Scientist: How does a small helical binder grip a surface where nonpolar patches lie among many charged side chains? The target is a bacterial hemerythrin-like domain-containing protein.

Target sequence: MEGMLRDPNLVPLSRQHQHALALCVRINRAALATPGEVKAWQSEIQQHFEQEIRFHFAAEEKHLFPAARQYPDLVSLADELVAEHKQLREYFAQSAAGALDEAGVRRFAETLSGHIRKEERQLFEELQRRMTPPMLAEVGEQIDHALGAGPETCITPTESILKNL

The starting design, an 89-residue minibinder: QEESAEELEQTIEELFKELRNAGPNSEDAERLMQELLQIAEENADNEELKEYIMDLLAQFRPDYYDDDNDEFSRILDEIGYRVFQLAIR

Here is the predicted structure of the unmutated complex.
């Protein structure tokens, strides 16, 4: 019973974390046996960035991380998360250029999944404990506005095992 | 008694087959959602199982393409998010 219900003001970001983590899980289970498979995964990785993740990163950088920096002992965590965004943007740029090999795609998935888990388990947990309901509502409103500017998510998965069930 | 990982995966696959056959019928979809969540809750320490459920949900979308499936897509997204909450803890 260590369940920490995600605060409604953070749920929009957390739902996008679910989408990104699912991508990582699918990559981890994928064979990545041929250059064609690696190319297809890079195309899907780029679609996730263009359709959802770039707005997600921007919303966090503009509205969430500054709120975290109001707590001196969370500044180091916010710095780490910003640095991970920079690293992940480099992976996304490489995927758009077709520059990731199999190992690069797997390192991307490991980096992204670790980033998501750090945000959920450390940052979001601490902000929910510390921020008052009005402070969370203000940040939540800013996040909703920032995420609403993005396009509808239209991503074609690289494979589907459900058609074979 | 606990089921083996293989048996649990087979049970989950059968639930997804039922979801596919039920289509946008929200009563069956809600029941099947609760069964998936119960499996995930009863196996909270099994990260691989929870990730498997998320993988299946993420790939389920290619099986529907018309406007009648918008509610079904929303239900699947909700199932995926709730399993994610259990997995991330």
């Amino acid at each position: 019973m260590e369940g920490m219900l995600r605060d409604p003001n953070l749920v929009p970001l957390s739902r996008q974390h679910q989408h990104a983590l699912a991508l990582c899980v699918r990559i981890n289970r994928a064979a990545l046996a041929t250059p064609g498979e690696v190319k297809a995964w890079q195309s899907e990785i780029q679609q996730h960035f263009e359709q959802e993740i770039r707005f997600h990163f921007a919303a966090e950088e503009k509205h969430l991380f500054p709120a975290a920096r109001q707590y001196p002992d969370l500044v180091s965590l916010a710095d780490e998360l910003v640095a991970e965004h920079k690293q992940l943007r480099e992976y996304f740029a490489q995927s758009a250029a077709g520059a990731l090999d199999e190992a690069g795609v797997r390192r991307f998935a490991e980096t992204l999944s670790g980033h998501i888990r750090k945000e959920e388990r450390q940052l979001f947990e601490e902000l929910q404990r510390r921020m008052t309901p009005p402070m969370l509502a203000e940040v939540g409103e800013q996040i909703d506005h920032a995420l609403g500017a993005g396009p509808e998510t239209c991503i074609t998965p690289t494979e589907s095992i459900l058609k074979n069930l | 008694q606990e089921e083996s990982a293989e048996e649990l995966e087979q049970t989950i696959e059968e639930l997804f087959k039922e979801l596919r056959n039920a289509g946008p019928n929200s009563e069956d979809a809600e029941r099947l959602m609760q069964e998936l969540l119960q499996i995930a809750e009863e196996n909270a320490d099994n990260e691989e199982l929870k990730e498997y459920i998320m993988d299946l949900l993420a790939q389920f979308r290619p099986d529907y393409y018309d406007d009648d499936n918008d509610e079904f897509s929303r239900i699947l997204d909700e199932i995926g998010y709730r399993v994610f909450q259990l997995a991330i803890r």

Colleague: It has to cover those patches while accommodating the charges. All structures and outcomes here are computed predictions, not assay results. Initially, binder helix 3 lies against target L21, V25, R26 and R29. On helix 4, Y81 meets target V11, S14 and R15, while F84 and I88 sit near target E120.

Scientist: In the first round, would E51K+R61E+I88K outcompete the starting design?

Colleague: No, it is predicted to lose heavily. Binder E51 formed a salt bridge with target R117, loop residue R61 grazed target H19, and I88 rested against target R117 and E120. The variant has no reliable placement. Two lysines near R117 may be repelled, but no replacement is isolated.

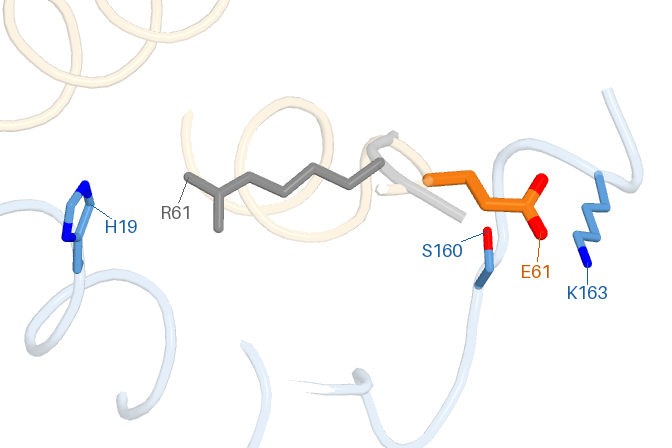
R61E, overlaid on the earlier pose near target H19, S160 and K163, with the old side chain gray, the new one orange and target residues blue. Only one of the repeated predictions is pictured each time, with dashes for its possible hydrogen bonds; the text follows the consensus of the predictions, so the two can differ.

Scientist: Which way does K17S shift affinity?

Colleague: Neither way, by prediction. On binder helix 1, K17 only brushes target L165, and serine makes no lasting contact, so little seems at stake. The starting design remains the running best.

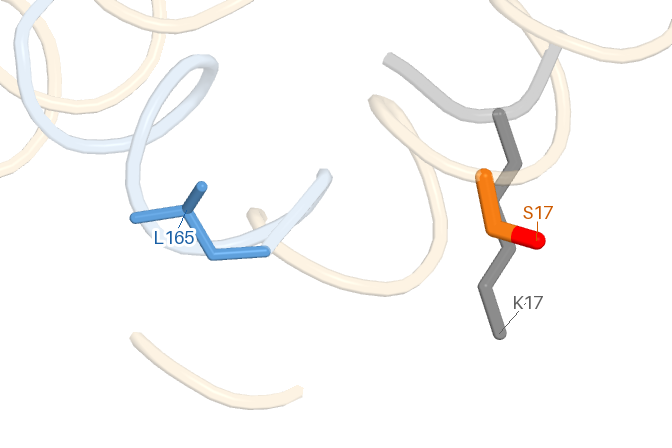
K17S beside target L165.

Scientist: Can I order A58Y without worrying about losing binding?

Colleague: Yes, predicted binding improves. The helix 3 alanine scarcely reaches target A22 and R26, whereas tyrosine lies against target R26 and P157. Its ring plausibly covers surface that a methyl group leaves exposed. The binder shifts and loses the bridge from E51 to target R117, yet this becomes the running best.

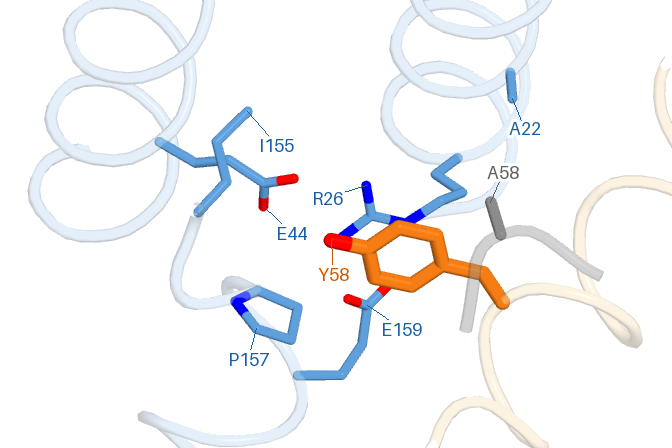
A58Y among target A22, R26 and P157.

Scientist: What does I88R do to affinity?

Colleague: Predicted affinity falls sharply. Isoleucine sits against target R117 and E120, its backbone hydrogen-bonded to target R121. With arginine, the binder docks differently and this residue meets target C154. A long cation probably fits poorly beside two arginines.

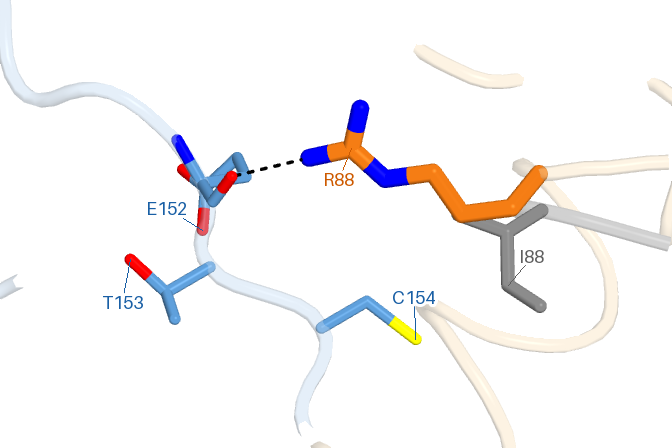
I88R near target E152, T153 and C154, with the old binder overlaid on the new pose.

Scientist: Would F84R beat the running best?

Colleague: No, it is expected to lose badly. Binder F84 nestles among target H17, Q18, L21, I116 and E120. Arginine ends up against target E152 in another binding arrangement. I infer that the pocket favors a nonpolar ring over a charge that is costly to bury.

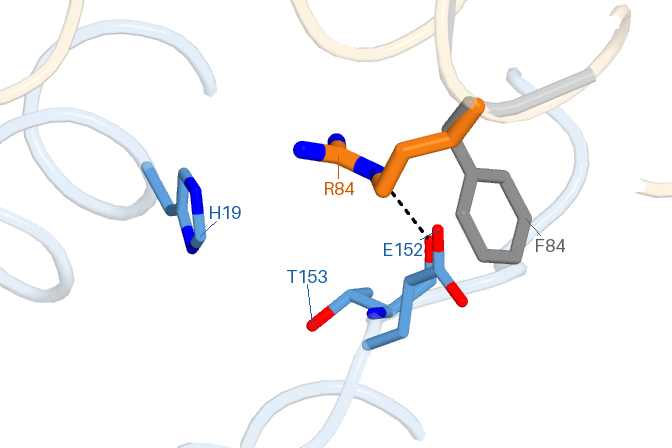
F84R near target H19, E152 and T153, with the old binder overlaid on the new pose.

Scientist: Predict the direction for I88Y.

Colleague: Steeply downward in modelled affinity. Isoleucine's fit against target R117 and E120 gives way to no dependable complex. Tyrosine is uncharged, so size or shape may be the difficulty it shares with arginine.

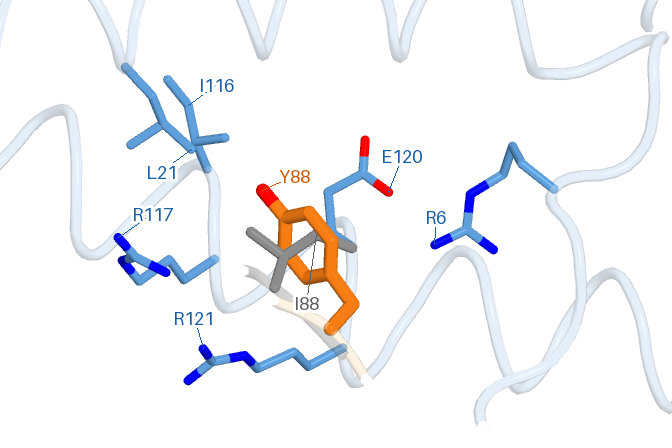
I88Y among target R117, E120 and R121.

Scientist: Is E78W safe to order?

Colleague: No, predicted binding drops. This helix 4 glutamate pairs with target R15, which tryptophan only skims. The binder shifts: helix 1 gains contacts, including a bridge from E9 to target R29, while binder D55 loses its own bridge to that arginine. The exchange appears unfavorable.

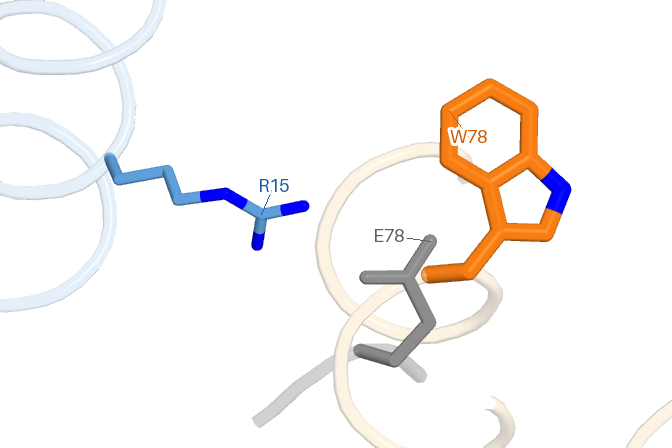
E78W beside target R15.

Scientist: And the effect of E78Y?

Colleague: No discernible change in predicted affinity. Tyrosine also surrenders the bridge to target R15, but settles against target L5. Binder E9 again takes over target R29 from D55, while binder E51 regains target R117 and binder R20 hydrogen-bonds to the backbone of target L165. The R15 bridge therefore seems dispensable when other contacts compensate. The running best still carries only A58Y.

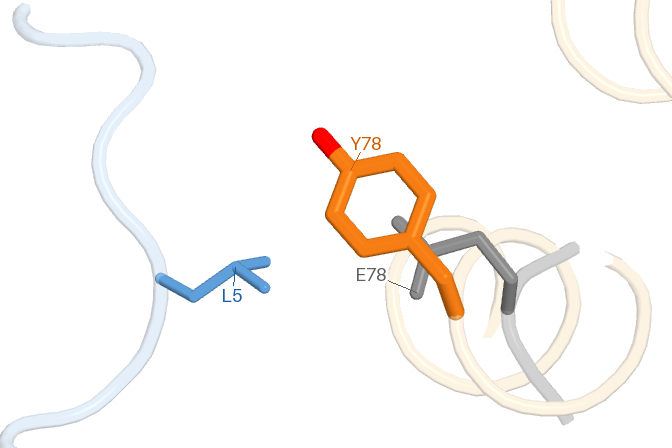
E78Y beside target L5, with the old binder overlaid on the new pose.

Scientist: Would Y58D+F84N+R89Y outcompete it?

Colleague: No, it is predicted to fall far behind. The binder reorients, and position 58 trades target R26 and P157 for a salt bridge with target R15. Asparagine leaves the F84 pocket, and the terminal tyrosine loses R89's faint contacts with target G3 and R121. Removing two interface rings is a plausible cause, though this round cannot apportion blame.

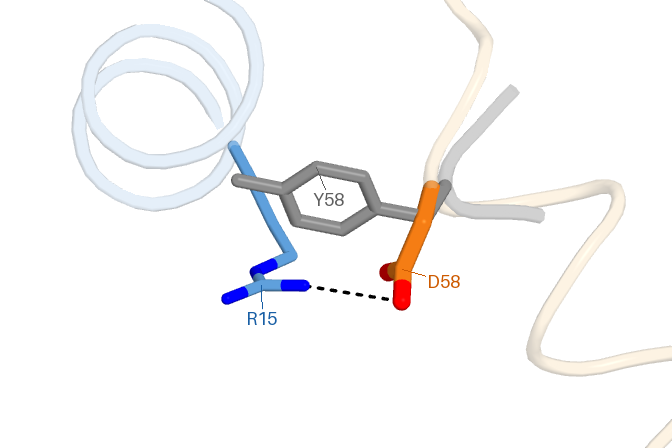
Y58D beside target R15, with the old binder overlaid on the new pose.

Scientist: Where does Y52F move affinity?

Colleague: Upward, by prediction, making it the running best. Either ring on helix 3 only brushes target R29, although binder Y58 now also rests on target A22. These contacts don't clearly explain why removing the hydroxyl helps.

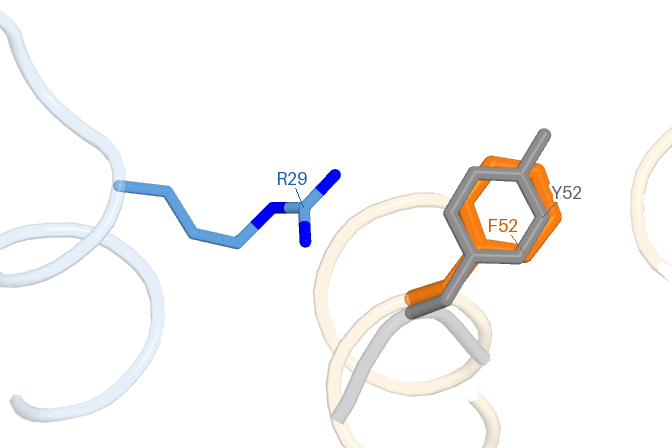
Y52F beside target R29.

Scientist: Can I order M54L and expect binding to hold?

Colleague: No, a large drop is predicted. In the running best, this helix 3 methionine contacts target V25; leucine just grazes target L21. The binder shifts and Y58 loses target P157, despite E51 and I88 regaining target R117. Both side chains are nonpolar, so methionine's flexible, unbranched shape probably matters.

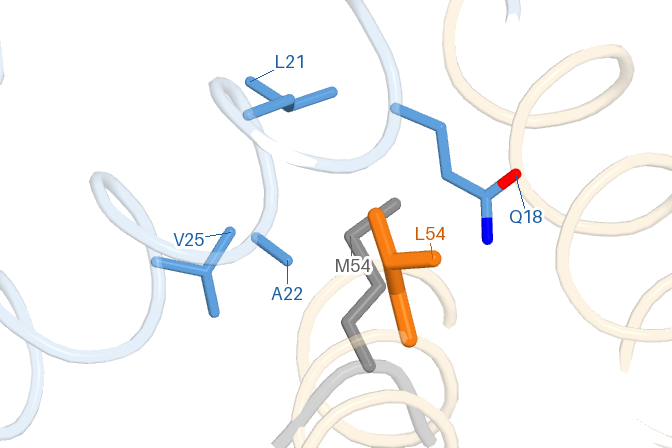
M54L among target Q18, L21, A22 and V25.

Scientist: How does D55N+A87Q+R89K affect affinity?

Colleague: Predicted affinity decreases greatly. Binder D55 bridged to target R29, albeit near the like charge of target E159. The A87 backbone hydrogen-bonded to target R121, which binder R89 lightly touched. The variant has no trustworthy placement, so the individual effects are unresolved.

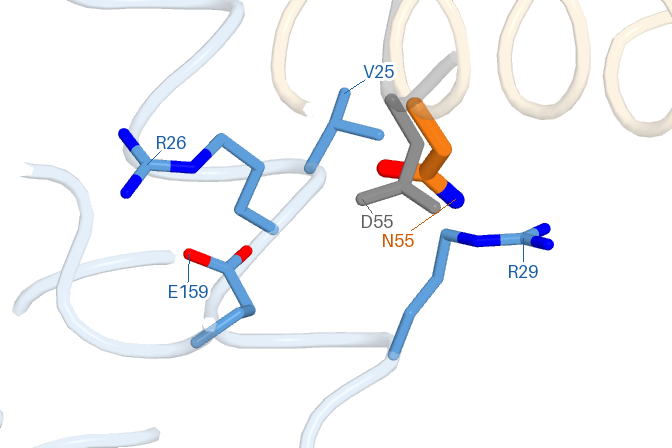
D55N, overlaid on the earlier pose near target V25, R26, R29 and E159.

Scientist: Would R20M+D55A+I88V outcompete the running best?

Colleague: No, it is predicted to lose. Binder position 20 has no persistent contact either way. Alanine gives up the bridge to target R29 and meets target A22 and V25, while valine preserves isoleucine's contacts with target E120 and R121. As the binder shifts, Y58 leaves target R26 and P157. Those losses may outweigh new helix 1 contacts, but no single replacement is implicated.

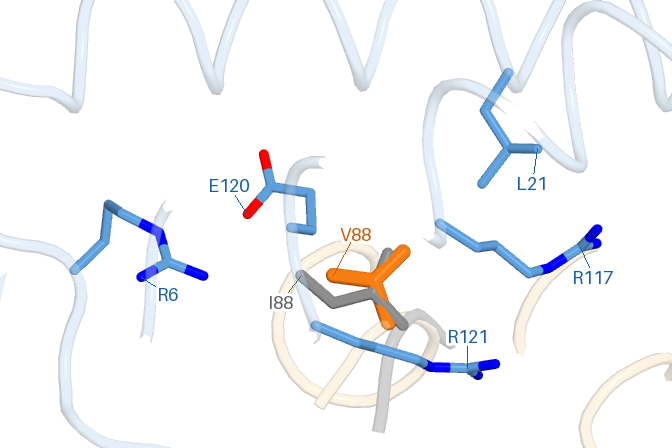
I88V near target R117, E120 and R121.

Scientist: Which direction for D28E+M33Y+A87M?

Colleague: Upward in predicted affinity, and all three enter the running best. Positions 28 and 33, on binder helix 2, stay clear of the target. On helix 4, M87 keeps the backbone hydrogen bond to target R121, adds one to target R117, and reaches target L21. Binder M54 also gains target A22. Extra nonpolar burial is a reasonable explanation, but A87M is never examined alone.

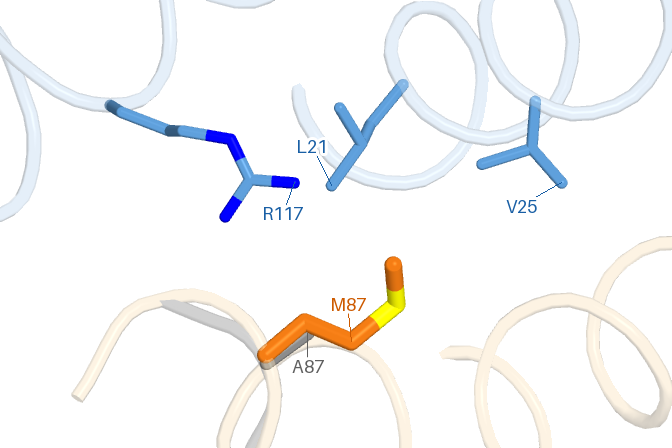
A87M among target L21, V25 and R117.

Scientist: Could I order M54L+D77F+I88V without losing binding?

Colleague: No, predicted binding drops sharply. Leucine keeps target A22 but loses methionine's contact with target Q18. On helix 4, D77 skims target R15 and Q18, and phenylalanine only R15. Valine again retains target E120 and R121. M54L is the natural suspect given its earlier result, though the others may contribute.

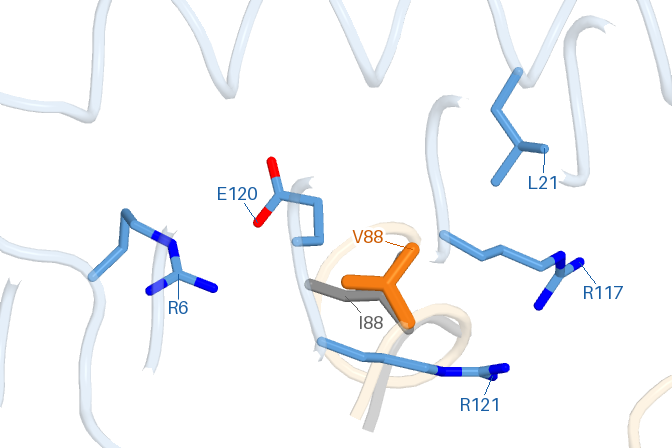
I88V beside target E120 and R121.

Scientist: Which design comes out best overall?

Colleague: The one carrying D28E+M33Y+Y52F+A58Y+A87M. It is predicted to bind far better than the start, with a confidently modelled interface.

Its sequence: QEESAEELEQTIEELFKELRNAGPNSEEAERLYQELLQIAEENADNEELKEFIMDLLYQFRPDYYDDDNDEFSRILDEIGYRVFQLMIR

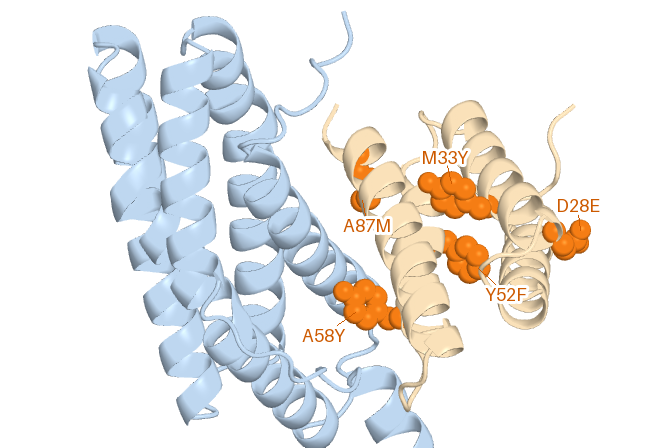
The final complex, with the target pale blue, the binder pale orange and side chains differing from the start as orange spheres.

Scientist: So what does this target want from a binder?

Colleague: The predictions favor well-fitted nonpolar side chains on helices 3 and 4. That means F84 in the pocket around target L21 and I116, flexible M54 against target Q18 and A22, Y58 across target R26 and P157, and compact, aliphatic I88 beside target E120. Phenylalanine is preferred at 52. M87 against target L21 is promising, and Y81 covers target V11, S14 and R15, though it is never varied.

Around these, binder E47, D55 and E78 pair with target R117, R29 and R15, and binder R89 with target E2; at least the E78 bridge appears exchangeable. The predictions argue against arginine at 84, arginine or tyrosine at 88, tryptophan at 78, and even the seemingly conservative leucine at 54.